Side-chain replacements in a nanobody directed at nuclear transport factor 2

The target was nuclear transport factor 2 from Schizosaccharomyces pombe. The site was a largely helical surface with both hydrophobic and polar side chains, bordered by loop and strand residues.

Target sequence: MADYNALATQFTQFYYQTFDSDRSQLSSLYREESMLSFEGAQLQGTKAIVEKLVSLPFQRVQHRISTLDAQPTGTTGSVIVMVTGELLLDEEQMAQRYSQVFHLVNNNGNYYVLNDLFRLNYG

Starting nanobody (VHH) sequence: QVQLQESGGGLVQAGGSLRLSCTTSGRTSSLATVSWFRQAPGEEREFVGAIVISIGVAYYADSVKGRFTISRDNAKNTFYLQMNSLKTEDTAVYYCAAALNLENIGSPEGADYWGQGTQVTVSS

Predicted starting complex, target first:
Amino acid sequence: MADYNALATQFTQFYYQTFDSDRSQLSSLYREESMLSFEGAQLQGTKAIVEKLVSLPFQRVQHRISTLDAQPTGTTGSVIVMVTGELLLDEEQMAQRYSQVFHLVNNNGNYYVLNDLFRLNYG
Amino acid sequence: QVQLQESGGGLVQAGGSLRLSCTTSGRTSSLATVSWFRQAPGEEREFVGAIVISIGVAYYADSVKGRFTISRDNAKNTFYLQMNSLKTEDTAVYYCAAALNLENIGSPEGADYWGQGTQVTVSS
Repeated sequence: MADYNALATQFTQFYYQTFDSDRSQLSSLYREESMLSFEGAQLQGTKAIVEKLVSLPFQRVQHRISTLDAQPTGTTGSVIVMVTGELLLDEEQMAQRYSQVFHLVNNNGNYYVLNDLFRLNYG
Repeated sequence: QVQLQESGGGLVQAGGSLRLSCTTSGRTSSLATVSWFRQAPGEEREFVGAIVISIGVAYYADSVKGRFTISRDNAKNTFYLQMNSLKTEDTAVYYCAAALNLENIGSPEGADYWGQGTQVTVSS
């Protein structure tokens, strides 16, 4: 992949479409070495990460990306992605703002999330 | 300007396995996804699963999750649908489809190119 911006855009579109429709399917994106920081709580491994995401207290969610930045992390095709955006939960009329960072590791053309940092933005 | 050709369909006993192939040709570098759909007689086309080409990750309909797997070869010209633990309800014409973007994954309207289809028949 020569265009890390295109890859980051496609990944985040896929991630949020999957999250918003069936977040249990995100398990294929994480590995045993993957880590998620979710509002400061740290989890490691596919099972722990996906269980956390599935357990979040809402039935419906919609992510809307506001900004996206991407950079290669070395020469292997791996990419760091920073997203800012909005979440609309259930029947809420006001969106919550968030930031999320993904470190996407290239494993022979198959990417996975090694690091995932998620924060709601309060100010 | 992209052509898709399915192969590997046939008759199989319930509980058995079958692997379908979708060979892509033409201007394939612009493709974002390859998807599998199926259509039983008298029914609408049903989403089976998709793979996002740039990242190699697959997404499946609930009806096949855990039984079907999408993969690709190293050259990325051929995509496979491995179907295990087949049921008579899986009997259908299976289509591969390709899309130029990720919008409407899982919907036939999101596909830009279609194959001709290959029949899979699962007997009891």

All structures and effects on binding were computed, and are plausible estimates rather than measurements. Residues were numbered sequentially along each chain, without an antibody numbering scheme. Each step was made on, and compared with, the working design, meaning the best design up to that point.

1. The replacements S54A/I105R were predicted to improve binding greatly. In the binder's CDR3, Ile105 had only grazed target Gln17, whereas Arg105 packed against target Phe14 and Gln17 and hydrogen-bonded to Gln17, Thr18 and the Phe14 backbone. Arginine offers a long aliphatic stem and a tip rich in hydrogen-bond donors, which plausibly suited this mixed surface. In CDR2, Ala54 exchanged the serine's hydrogen bond to target Gln10 for a backbone hydrogen bond and packing with the same residue. The two contributions could not be separated, and both replacements entered the working design.

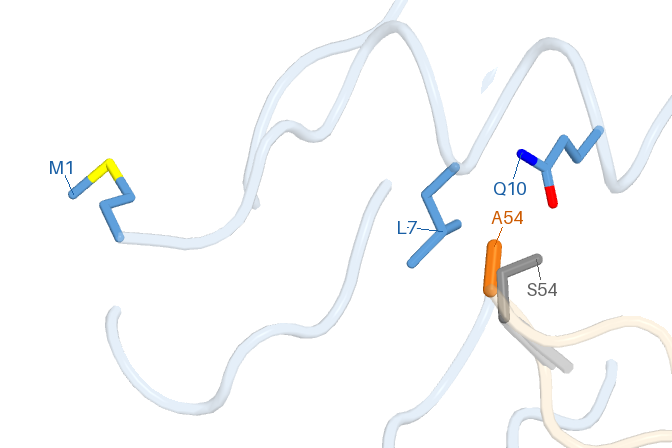
S54A is shown with the old side chain in gray, the new one in orange, and target Met1, Leu7 and Gln10 in blue. These views use one predicted model apiece and draw its polar contacts as dashes; the text goes by what most predictions agree on, which may be fewer bonds.

2. With A54F/V57F/R105L, computed binding went down sharply. The complex could not be modelled reliably, so only the former contacts offered an explanation. Leucine could not reproduce the side-chain hydrogen bonds of binder Arg105, and the phenylalanines may have been too bulky, one beside target Gln10 and the other where valine had rested on target Phe14 and Leu29. The working design was retained.

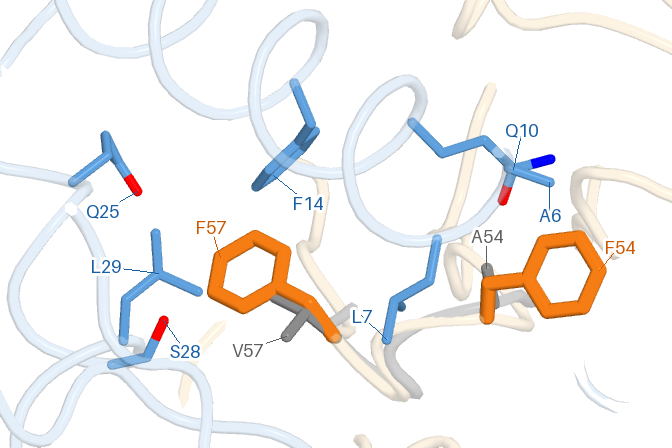
V57F and A54F are shown with target residues including Leu7, Gln10, Phe14 and Leu29.

3. I53V/S107A was predicted to be tolerated, with binding essentially unchanged. Neither original residue had held a steady contact with the target; Val53 now just reached target Gln10, and Ala107 stayed out of the interface. Contacts gained elsewhere, including a hydrogen bond from binder Arg72 to target Asn110, came with the loss of one from binder Lys65 to target Gln25. The pair was not carried forward.

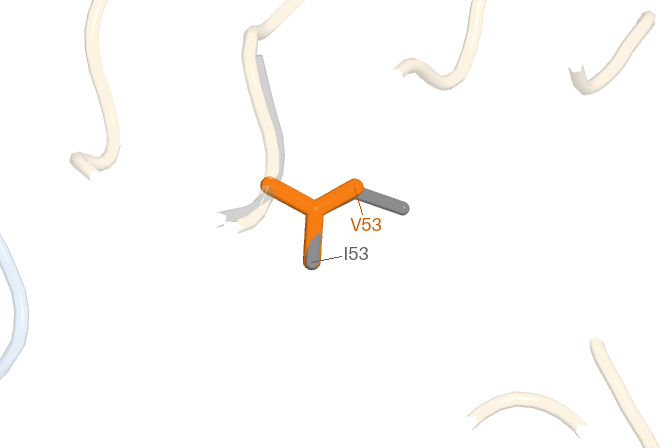
I53V is shown, with no target residue near enough to be drawn.

4. The calculation strongly disfavored A32N/V57I/Y59V, and the set was discarded. No dependable bound arrangement emerged. Binder Val57 and Tyr59 had both lain against target Phe14, while binder Ala32 had only brushed target Gln10. Enlarging one neighbor of the phenyl ring and removing the aromatic surface of another may have spoiled the fit, although the asparagine could also have contributed.

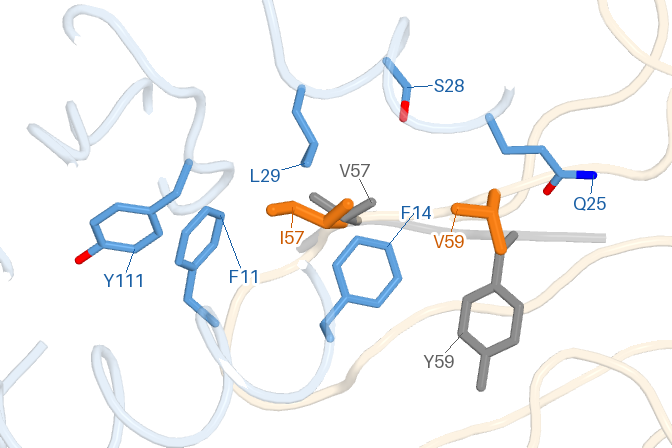
V57I and Y59V are shown with target residues including Phe11, Phe14, Gln25 and Leu29.

5. V52I/V57A/E103Y was expected to enhance affinity and became part of the working design. Binder Ile52 and Ala57 both still packed against target Phe14, although alanine no longer reached target Leu29. A larger side chain at one position and a smaller one at the other may have fitted the ring better. Binder Tyr103, like the glutamate before it, made only marginal contact. In the framework, Lys65 gained a salt bridge with target Asp22 and Tyr60 a backbone hydrogen bond to target Gln25, though binder Asp62 also approached the like charge of Asp22. No single change could be given the credit.

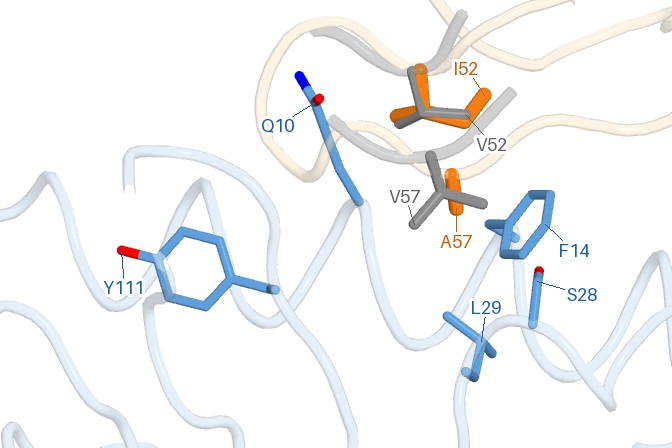
V57A and V52I are shown with target Gln10, Phe14, Ser28, Leu29 and Tyr111.

6. A54S/A57V, which restored two starting residues, was predicted to impair binding. Binder Ser54 regained its hydrogen bond to target Gln10, and Val57 again reached target Leu29. However, binder Ile55 lost its packing against target Phe14, and binder Tyr60 its backbone bond to target Gln25. The larger side chains may have made their own contacts at the expense of the surrounding loop's fit. Both alanines were kept.

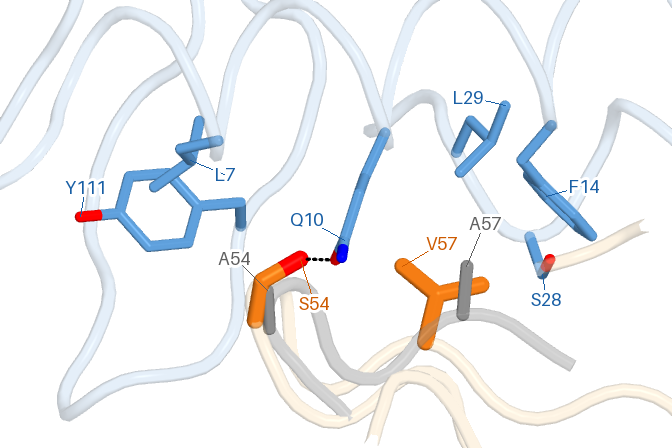
A54S and A57V are shown with target residues including Leu7, Gln10, Phe14 and Leu29.

7. Computed binding went down with A58T/R105I/G106D. In the working design, Arg105 had packed against target Gln17 and Thr18 and hydrogen-bonded to Thr18, Ser21 and the Gln17 backbone. The shorter, nonpolar isoleucine held no steady contact, which was the likeliest cause of the decline. Binder Thr58 only skimmed the target, and position 106 remained out of contact. New interactions of binder Tyr59 with target Thr18 and Ser21 apparently did not compensate, and the set was dropped.

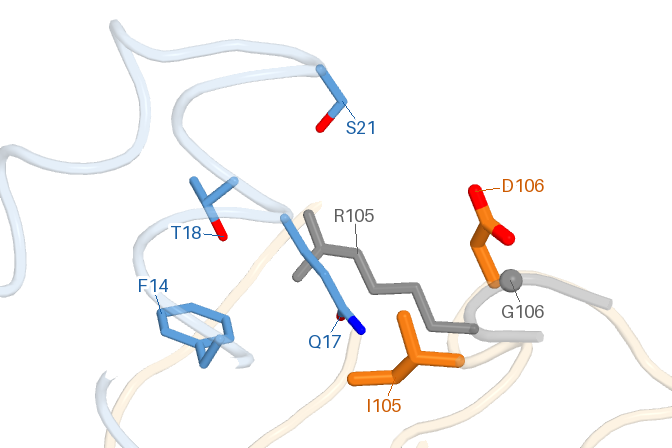
R105I and G106D are shown with target Phe14, Gln17, Thr18 and Ser21.

8. A54N/Y59H/R105Q was predicted to be severely damaging and was not adopted. The binder could not be placed with confidence, leaving the cause uncertain. Asparagine added polar bulk where alanine had sat close to target Leu7 and Gln10, and histidine offered target Phe14 a smaller, more polar ring. Glutamine could still donate hydrogen bonds, but lacked the reach and charge of arginine.

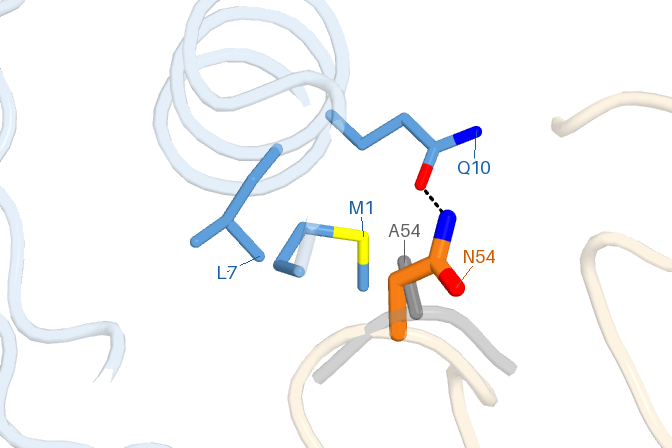
A54N is shown with target Met1, Leu7 and Gln10.

9. I53V/A111V left computed binding about where it had been. Neither binder position engaged the target steadily before or after, consistent with tolerance of modest changes in size away from the interface. Binder Leu102 lost its packing against target Phe14 without evident cost. The working design stayed as it was.

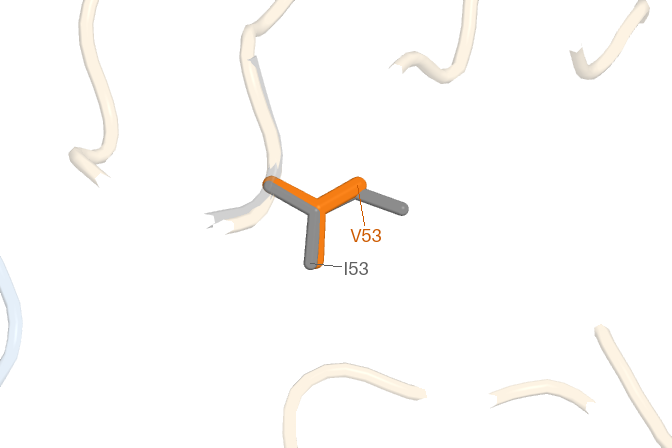
I53V is shown without target residues, none being close enough to draw.

10. N104R/G106D/E109S was slightly favored by the calculation, and all three replacements were carried forward. None of these CDR3 positions had a steady target contact in either form, so the contacts did not explain the small gain. An indirect effect of the loop's charge or conformation was possible.

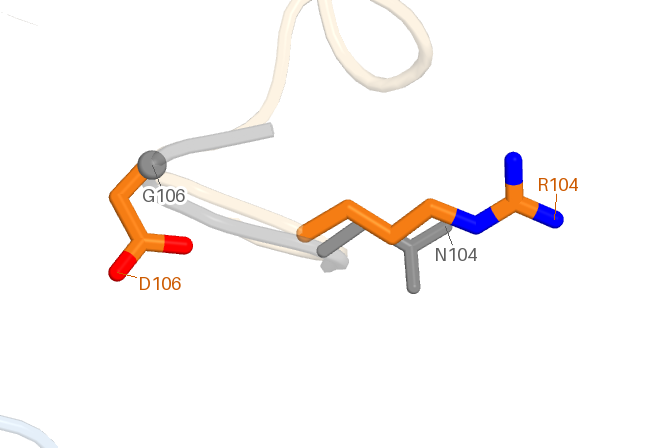
N104R and G106D are shown, with no target residue within drawing distance.

11. A32Y/A58G was expected to reduce affinity. Binder Tyr32, in CDR1, engaged the target more than alanine had, packing against target Gln10 and hydrogen-bonding to its backbone and to target Gln13. Position 58 remained marginal. Meanwhile, binder Ile55 shifted its packing toward target Gln10 and away from Leu7, Phe14 and Tyr111. The new polar contacts may thus have cost more valuable hydrophobic ones, whether through the bulk of tyrosine or the flexibility of glycine. Neither replacement was kept.

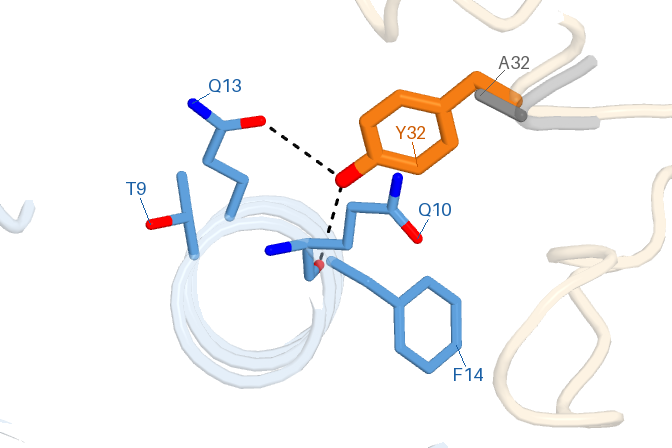
A32Y is shown with target Thr9, Gln10, Gln13 and Phe14.

12. After A54F/R105I/A111V, computed binding went down steeply, and the set was rejected. There was no reliable model of the complex. Since A111V had been tolerated in step 9, suspicion fell on the other two replacements. Isoleucine could not keep the hydrogen bond from binder Arg105 to target Thr18, and phenylalanine may have crowded the space beside target Leu7 and Gln10.

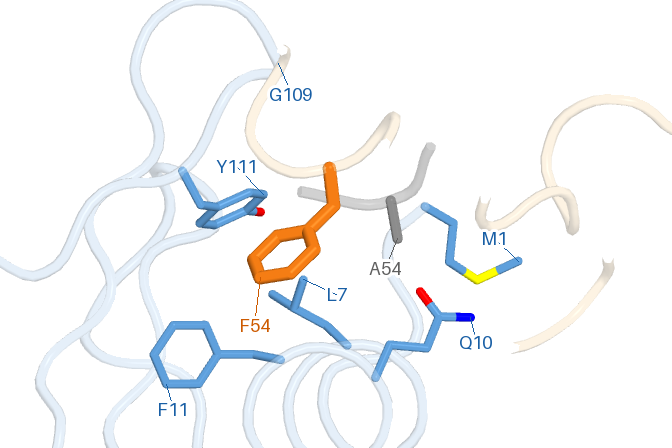
A54F is shown with target residues including Leu7, Gln10, Phe11 and Tyr111.

13. T33S/A54S/A57V was predicted to impair binding greatly and was not retained. As in step 6, binder Ser54 bonded to target Gln10 and Val57 reached target Leu29, while binder Tyr60 lost its backbone bond to target Gln25. Binder Ile55 again gave up some packing, this time against target Leu7. Position 33 made no steady contact as either residue, so the larger decline might have reflected an indirect effect of T33S or the altered CDR3 background.

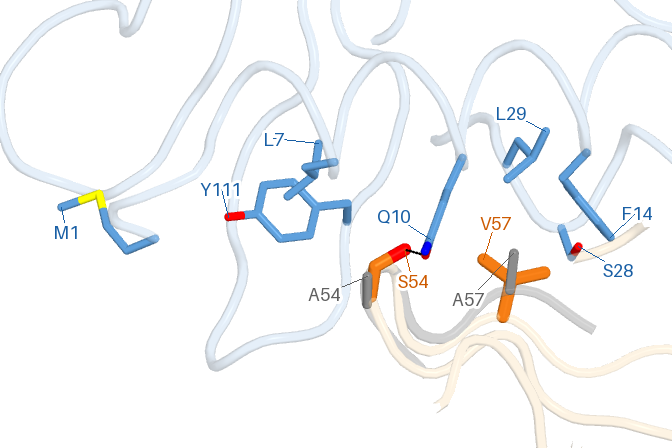
A54S and A57V are shown with target residues including Leu7, Gln10, Phe14, Leu29 and Tyr111.

14. A57S/R105I was strongly disfavored by the calculation, leaving the working design unchanged. No trustworthy pose was obtained. Serine introduced a hydroxyl where alanine had met the ring of target Phe14, and isoleucine replaced the arginine that had engaged target Gln17 and Thr18. The milder decline with R105I in step 7 suggested that serine added a penalty, although the two variants also differed elsewhere.

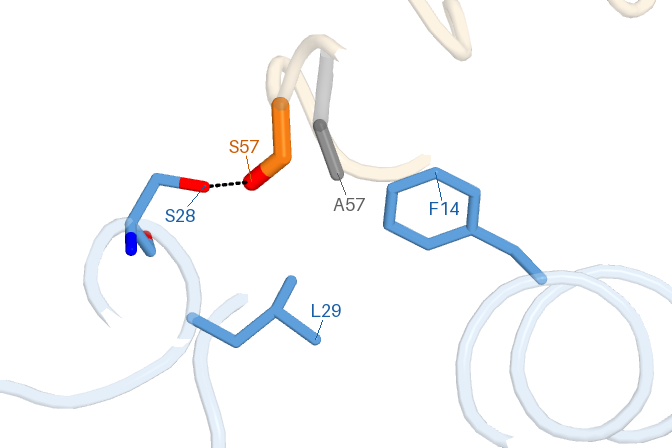
A57S is shown with target Phe14, Ser28 and Leu29.

The best design overall was that of step 10, which carried V52I/S54A/V57A/E103Y/N104R/I105R/G106D/E109S. It was predicted to bind far better than the starting nanobody, and its interface was modelled with confidence.

Final sequence: QVQLQESGGGLVQAGGSLRLSCTTSGRTSSLATVSWFRQAPGEEREFVGAIIIAIGAAYYADSVKGRFTISRDNAKNTFYLQMNSLKTEDTAVYYCAAALNLYRRDSPSGADYWGQGTQVTVSS

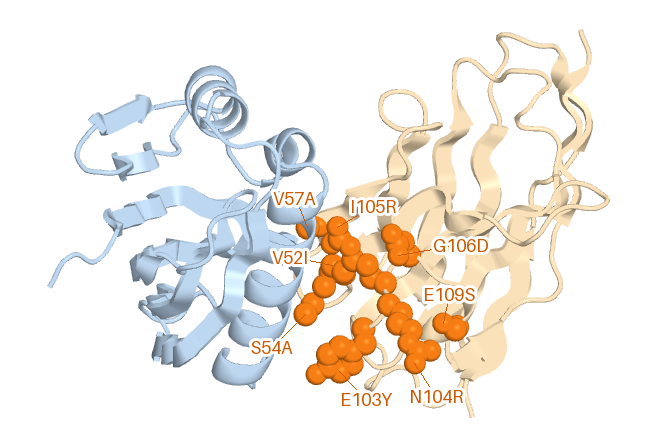
The whole final complex is shown with the target in pale blue, the binder in pale orange, and the side chains that differ from the start as orange spheres.

Taken together, the predictions favored a binder that surrounded target Phe14 with nonpolar and aromatic side chains, supplied by Ile52, Ile55, Ala57, Tyr59 and Leu102. Binder Ile55 also packed against target Leu7, Phe11 and Tyr111, and shared a backbone-to-backbone hydrogen bond with the last. At the polar edge, the favored arrangement placed a long hydrogen-bond donor, binder Arg105, against target Gln17 and Thr18, with framework Lys65 pairing with target Asp22 and framework Tyr60 making a backbone hydrogen bond to target Gln25. Alanine was preferred at binder positions 54 and 57 in the final setting. The predictions argued against bulky or polar residues at those two positions, against replacing Arg105 or Tyr59, and against gaining hydrogen bonds at the expense of Ile55 packing. Because replacements were always made in groups, each of these preferences remained an inference.